An arginine on a loop of the target, a putative methyltransferase from a viral metagenome, faces a cluster of acidic side chains on an 89-residue minibinder. All structures and binding changes here come from computation rather than laboratory measurement.

Target: MHKRAEFWNNNYTTAQQSDSIAVPFAKYLDRFTDKRVLEIGPGEGRQFDAVVGLVKDYAVADISQKVLSHYLCSVGEYLITSYKDRFDVRFDLIHFWYVLHHVRRNEIDLFVDFLYDHLTRAGLILFNTPQLDPARKDYGGNGIETTWFDLVDIKNALFPKFAIIDIEDINDKGTGYMILAGKKLKIKEVEK

Starting binder: MSLEERIEELEKVYRKAKENPTPENRRRANEAHLEFLLVSDELFDLNQTINSLYAKGEISKEEYEKLRKKLDELIERKEKLLDTMEELA

Here is the predicted structure of the unmutated complex.
Amino acid sequence: MHKRAEFWNNNYTTAQQSDSIAVPFAKYLDRFTDKRVLEIGPGEGRQFDAVVGLVKDYAVADISQKVLSHYLCSVGEYLITSYKDRFDVRFDLIHFWYVLHHVRRNEIDLFVDFLYDHLTRAGLILFNTPQLDPARKDYGGNGIETTWFDLVDIKNALFPKFAIIDIEDINDKGTGYMILAGKKLKIKEVEK
Amino acid sequence: MSLEERIEELEKVYRKAKENPTPENRRRANEAHLEFLLVSDELFDLNQTINSLYAKGEISKEEYEKLRKKLDELIERKEKLLDTMEELA
């Protein structure tokens, strides 16, 4: 994570953020109303700008301190140094866009645990996947990591902690799926 | 099934797990969690729809207040289910 943070501090851009999710994202705007909201990997704030007038509170989290320094939030800015980090705060909704493919395969369970532990008891997550392409391979280098999770990978990673409420194919030209999922409160099934 | 009937079924499942916490009853409560999330999302959608219809003048004040009263009752019952789930967790 430390070298990835250094890369984004030096190469902070919005090249990966496009208007392709703007119309599908609009469909979920009412989910933000009166919520305490966290955005992970907020970039230059396209989603923040769309929802800031609707939310109760807004916070951002990123591995890049430079990205965080561009935000004027009413609640907080959280530097992620490890997905094992725990902040003394809980949110009603965590959302992230074009972030999942930067999570390593061996980190996905830690990332899901991070999401779970920062949600209130009725918390939701809302995110997109990249368009799935079976010809693409995972790669890393020069501080950029790319993991091509397929939908089965994502469902399996979520299943222990989240239940999918809605899933939408949001653009067959490269935006993937938009997923809304709810936090599971696990009841212990085995008596001791 | 109506939203109210779905809430009644969830109430039965969670009450049974709370009052008689056998492994089977706890497992059934875990299995019901997806239904709880779906009911919660449908209540949210209904809430937004009723408020929008009233704001647009498509339903009267009397109709809005009647719908609001019923919806607020169902939302309160849903919140009590969440309290029970948290106790069992």

That arginine, Arg121, meets binder helix 3. Helix 2 runs from the target's Lys184–Glu189 loop, across strand residue Ile165, to helical Asp30 and Arg31. Every edit is made to the parent, the best binder so far.

## Design 1: N30A and D45Q

Q: Is this variant worth synthesizing for tighter binding?

A: No, it is predicted to bind far worse. In the parent's helix 2, Asn30 hydrogen-bonds to target Glu189 and the Ile187 backbone, while Asp45 pairs with target Arg31. Alanine cannot make those side-chain bonds, glutamine lacks the charge, and the variant has no reliable placement. Either loss could matter.

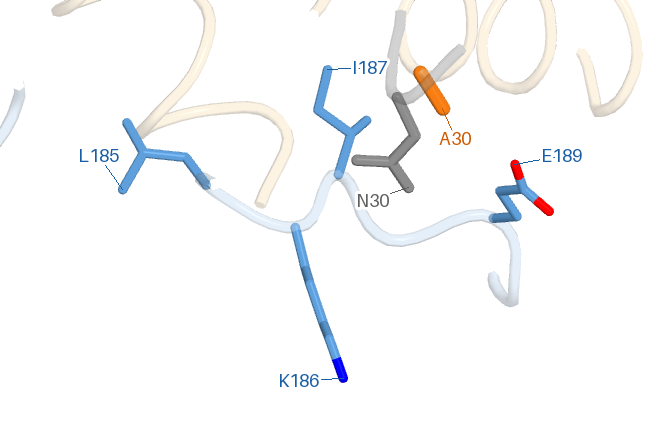
N30A beside target Ile187 and Glu189, with the old side chain gray, the new orange and target residues blue. Each close-up shows one of several predicted models, with close polar atoms joined by dashes; the description keeps to bonds found in a majority of the models.

## Design 2: T49S and A89N

Q: Is this pair an upgrade or a downgrade?

A: A predicted downgrade. Binder Thr49, on helix 2, has no steady partner, and terminal Ala89 only grazes target Lys186 and Ile187. The variant's position is uncertain, and these sparse contacts do not explain why.

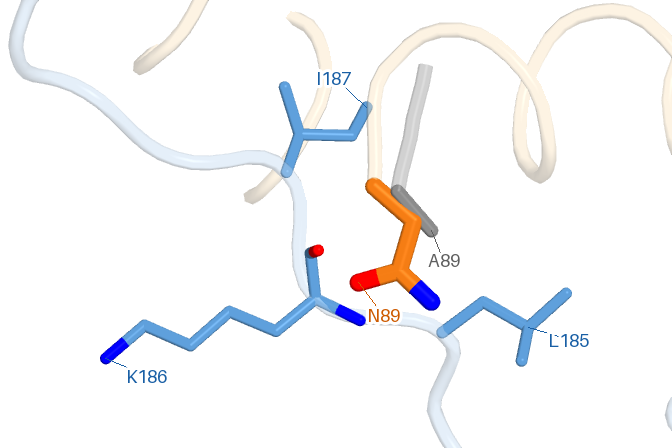
A89N near target Leu185, Lys186 and Ile187.

## Design 3: Q48H and M85Q

Q: Do these edits make a better, worse or equivalent binder?

A: Worse, by prediction. The parent's Gln48 rests against target Asp30, and its Met85, on helix 3, brushes target Leu185. No dependable arrangement emerges, and the two effects cannot be separated.

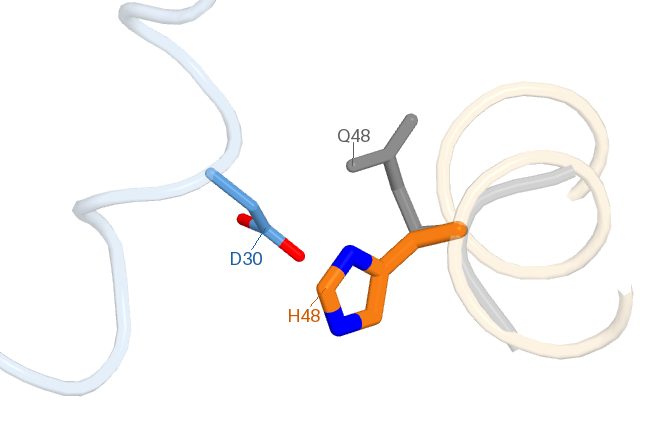
Q48H by target Asp30, overlaid on the parent's pose.

## Design 4: N30I and Q48H

Q: Does this variant bind more tightly than the parent?

A: No, it is expected to bind far less tightly. Isoleucine cannot reproduce binder Asn30's hydrogen bonds to the target loop. That may explain a steeper fall than in design 3, which shares Q48H, though the new contacts are unresolved.

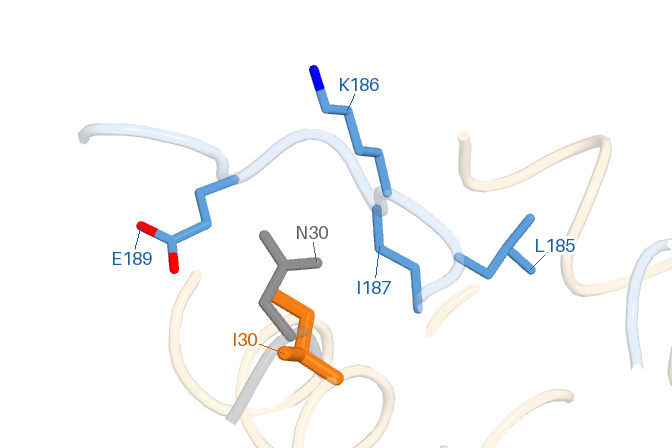
N30I beside target Ile187 and Glu189.

## Design 5: N30I and E86D

Q: Do these edits weaken the interaction?

A: Yes, sharply, in the prediction. Binder Asn30 is lost again, and Glu86, which pairs with target Arg121, gives way to a shorter acid. The binder finds no clear seat. Every design lacking Asn30 fares badly, suggesting that its hydrogen bonds matter, although it never changes alone.

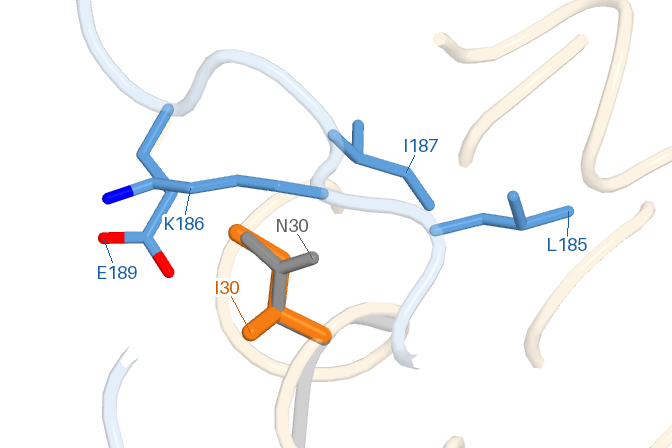
N30I near target Ile187 and Glu189, superimposed on the parent's pose.

## Design 6: H33Q and F44H

Q: Would this variant be worth making for a tighter grip?

A: Yes, predicted binding is far better. On helix 2, His33 bonds to the backbone of target Lys183; Gln33 bonds to that of Leu185 instead and lies against Lys184 and Leu185. Binder Phe44 leans on target Asp30 and Arg31, whereas His44 hydrogen-bonds to the Asp30 backbone.

Both new side chains plausibly suit exposed backbone, but neither earns sole credit. Binder Gln48 also gains contact with target Thr33, while binder Arg26 leaves target Glu189. This design becomes the parent.

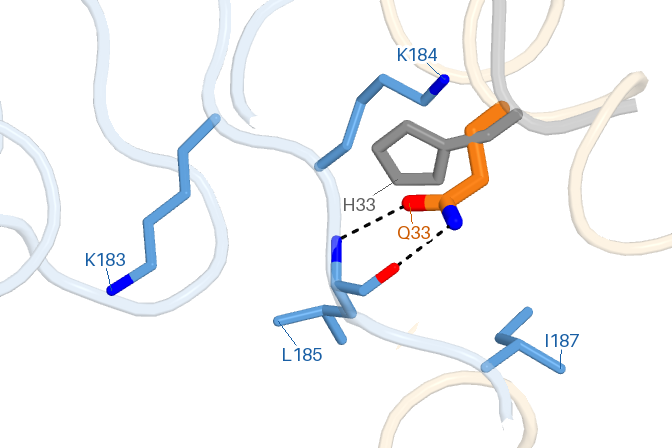
H33Q with target Lys183, Lys184 and Leu185.

## Design 7: E79Q and L82E

Q: Is moving a negative charge along helix 3 an upgrade or a downgrade?

A: A large computed downgrade. Binder Gln79 loses Glu79's salt bridge to target Arg121. Binder Glu82 forms a new one but gives up Leu82's packing against target Ala122. Apparently, keeping the same net charge around the arginine is not enough.

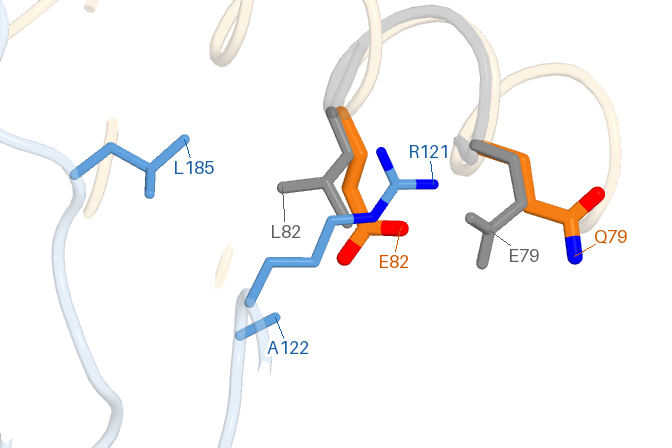
L82E and E79Q around target Arg121 and Ala122.

## Design 8: E79D and E86K

Q: How does this pair rate: better, worse or equivalent?

A: Far worse, as modelled, with no trustworthy placement. Both parent glutamates form salt bridges with target Arg121. Aspartate may fall short of it, and lysine would be expected to repel it.

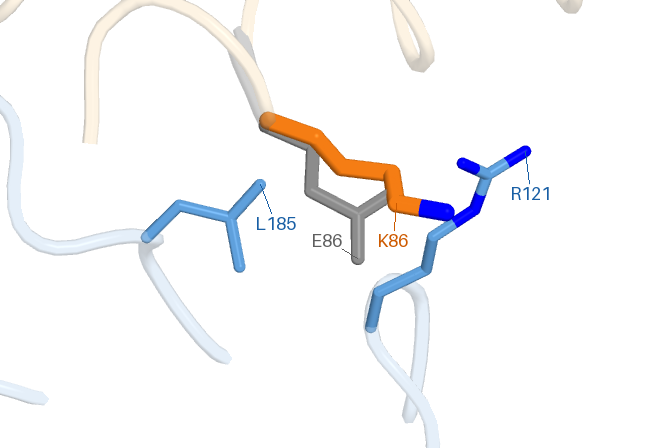
E86K by target Arg121 and Leu185, laid onto the parent's pose.

## Design 9: E79R and L88F

Q: Does this variant hold the target more tightly than the parent does?

A: No, its predicted hold is much looser. Binder position 79 turns positive beside target Arg121, and a bulkier ring replaces binder Leu88, which nestles against target Ile187. Repulsion or crowding could be responsible, but the new geometry is uncertain.

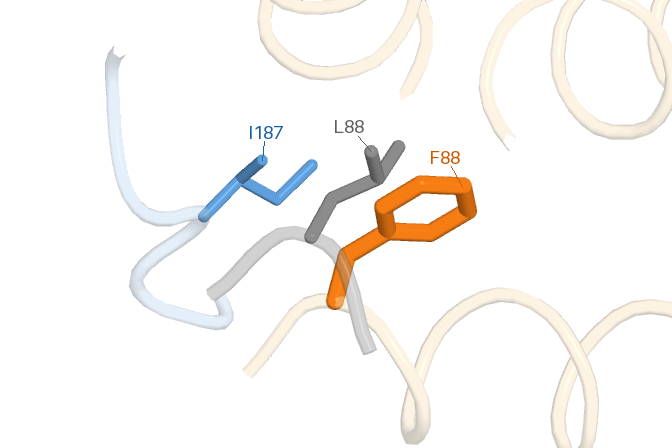
L88F beside target Ile187.

## Design 10: Q33R and A89L

Q: Does the interaction weaken with these edits?

A: Yes, it is predicted to weaken greatly, leaving no settled pose. Arginine may disrupt binder Gln33's backbone bond to target Leu185, and it brings positive charge near target Lys184. Enlarging the binder's lightly engaged Ala89 could also contribute.

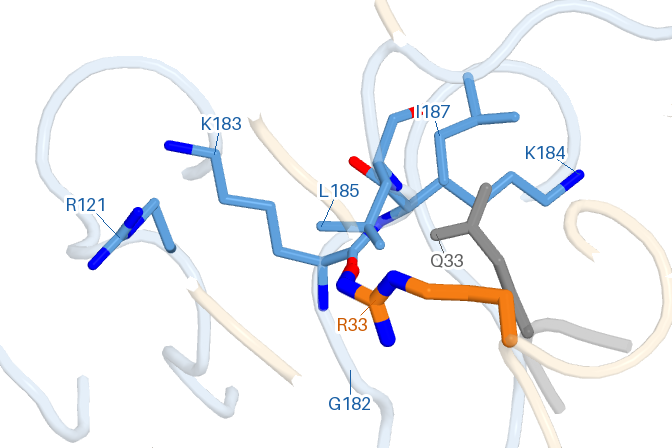
Q33R among target Lys183, Lys184 and Leu185.

## Design 11: L37H and L38M

Q: If tighter binding is the goal, does this variant merit synthesis?

A: Probably not; computed binding looks about the same. On helix 2, His37 keeps leucine's contacts with target Ile165 and Gly182 and adds a hydrogen bond to the Lys183 backbone. Binder Met38 still meets Ile165. Elsewhere, binder Met85 gains target Leu185 as binder Gln48 loses target Thr33. The changes may cancel, and the parent stays.

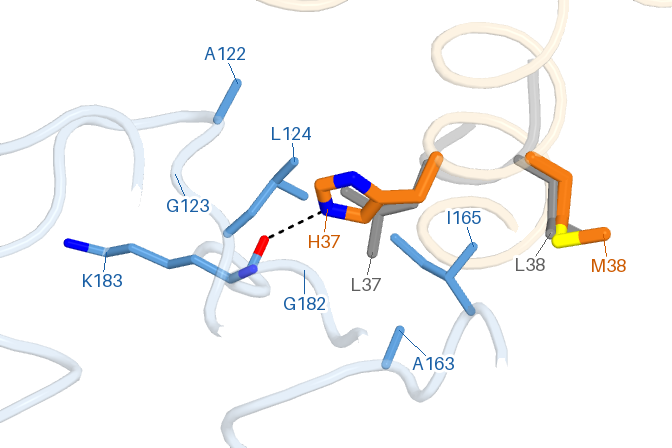
L37H and L38M against target Ile165, Gly182 and Lys183.

## Design 12: R26Y and A29Y

Q: Are these helix 2 tyrosines an upgrade or a downgrade?

A: A steep predicted downgrade. Binder Arg26 lies along target Ile187 and Lys188, bonding to the latter's backbone; Tyr26 meets Val190 instead. Binder position 29 trades a glancing touch on target Ile187 for one on Leu185. The binder also loses Arg27's packing and Asn30's hydrogen bond with target Glu189, and Leu88's contact with Ile187, suggesting that the rings disturb the fit along this loop.

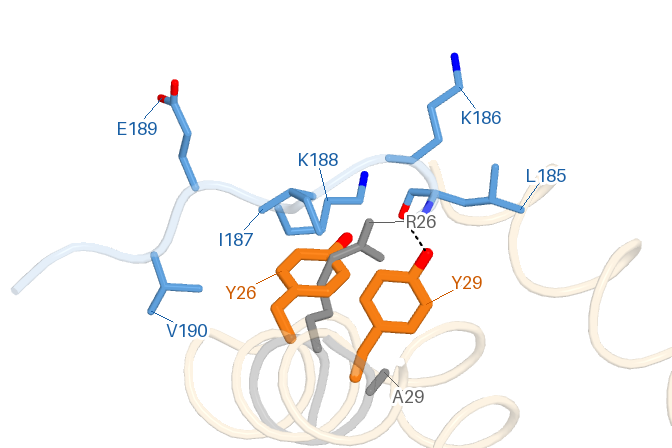
R26Y and A29Y along target Leu185 through Val190.

## Design 13: D41V and Q48I

Q: Is this binder better, worse or equivalent?

A: Better, by prediction. On helix 2, Val41 gives up Asp41's salt bridge to target Arg31 and only skims Arg31, Leu124 and Ile165. Binder Ile48 covers target Asp30 as well as Thr33, Gln48's partner.

Binder His44 gains a backbone bond to target Thr33 and contact with Lys35; binder Leu37 reaches target Ala122, while Leu38 leaves Ile165. A subtle reseating of the helix may outweigh the lost salt bridge. Both edits pass into the new parent.

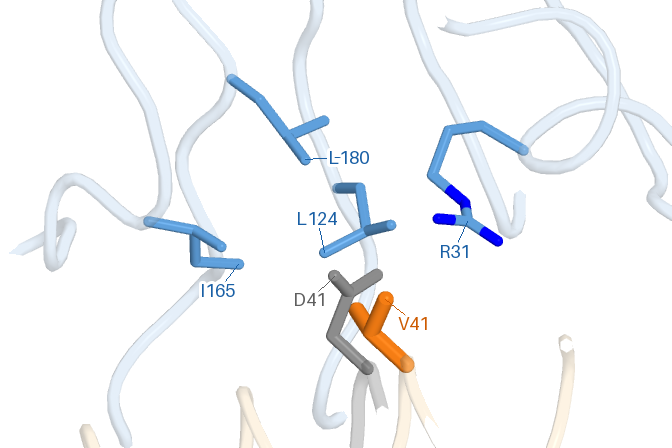
D41V near target Arg31, Leu124 and Ile165.

## Design 14: L34F and L37K

Q: Is binding tighter than the parent's?

A: No, it is modelled as far weaker, with no convincing fit. The parent's Leu34 covers target Ala163 and Ile165, and its Leu37 covers Ala122, Ile165 and Gly182. This largely nonpolar patch accepts histidine in design 11, but may resist a charged lysine or phenylalanine's bulk.

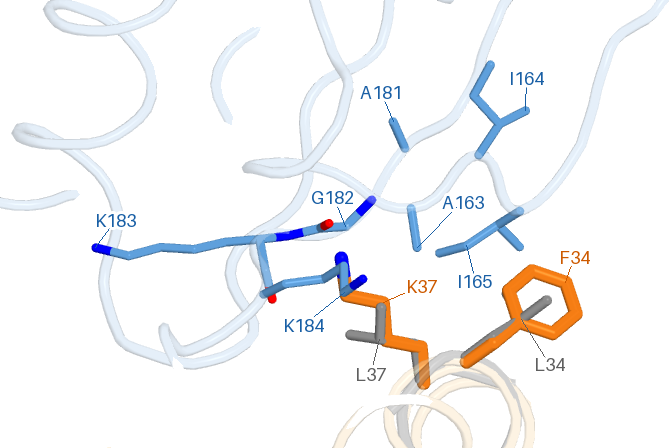
L37K and L34F by target Ala163, Ile165 and Gly182, overlaid on the parent's pose.

## Design 15: L37M and H44K

Q: Does this pair weaken the interaction?

A: Yes, the predicted loss is large. Methionine keeps binder position 37 nonpolar but changes its shape, and flexible lysine may miss binder His44's backbone bonds to target Asp30 and Thr33 while repelling Lys35. Without a dependable pose, both remain inferences.

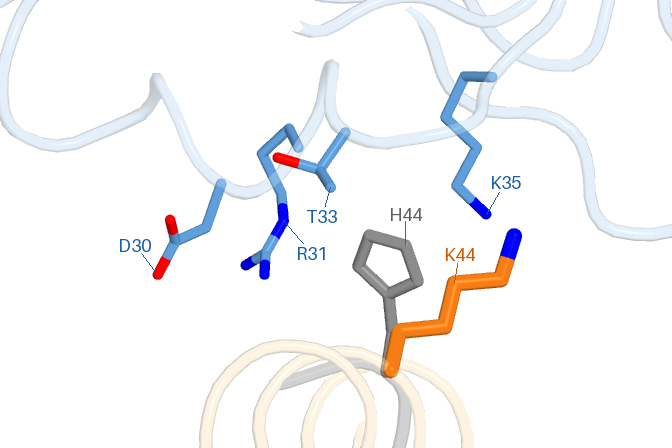
H44K near target Asp30, Thr33 and Lys35, placed on the parent's pose.

## Design 16: A29F and E86T

Q: For binding, is this variant an upgrade or a downgrade?

A: A major predicted downgrade, of uncertain geometry. Threonine cannot replace binder Glu86's salt bridge to target Arg121. Phenylalanine may also crowd the spot where binder Ala29 just reaches target Ile187, echoing the tyrosine of design 12.

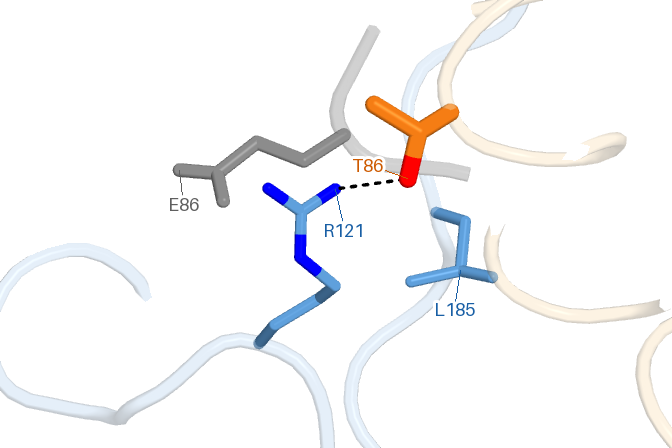
E86T beside target Arg121 and Leu185.

## What this target wants

The best overall is design 13, carrying H33Q, D41V, F44H and Q48I. It has a confidently modelled interface and is predicted to bind far better than the start.

Final binder: MSLEERIEELEKVYRKAKENPTPENRRRANEAQLEFLLVSVELHDLNITINSLYAKGEISKEEYEKLRKKLDELIERKEKLLDTMEELA

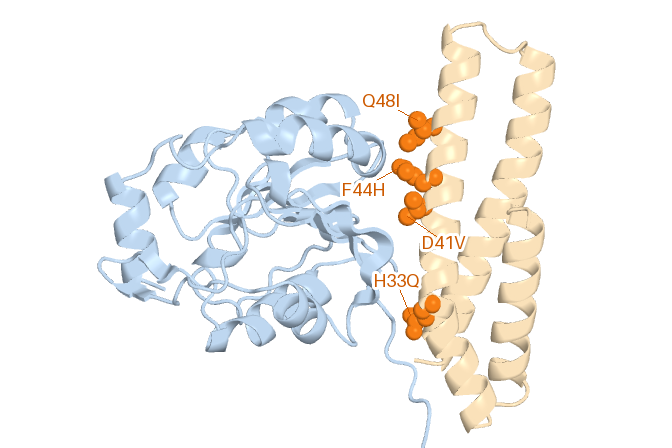
The final complex, with the target pale blue, the binder pale orange and the changed side chains as orange spheres.

The predictions favor a helix 2 that hydrogen-bonds to the target through Arg26, Asn30, Gln33 and His44, largely by way of target backbone. They also favor binder Leu34 and Leu37 over the target's Ile165 patch, and the nonpolar pair Val41 and Ile48. On helix 3, they favor acidic Glu79, Asp83 and Glu86 around target Arg121, with Leu82 alongside and Leu88 against target Ile187.

Because the edits come in pairs, individual preferences remain inferences. Still, the predictions argue against removing binder Asn30's polar group, putting aromatic rings at binder positions 26 and 29, trimming or neutralizing the acids facing Arg121, and bringing positive charge toward the target's basic residues or its nonpolar patch.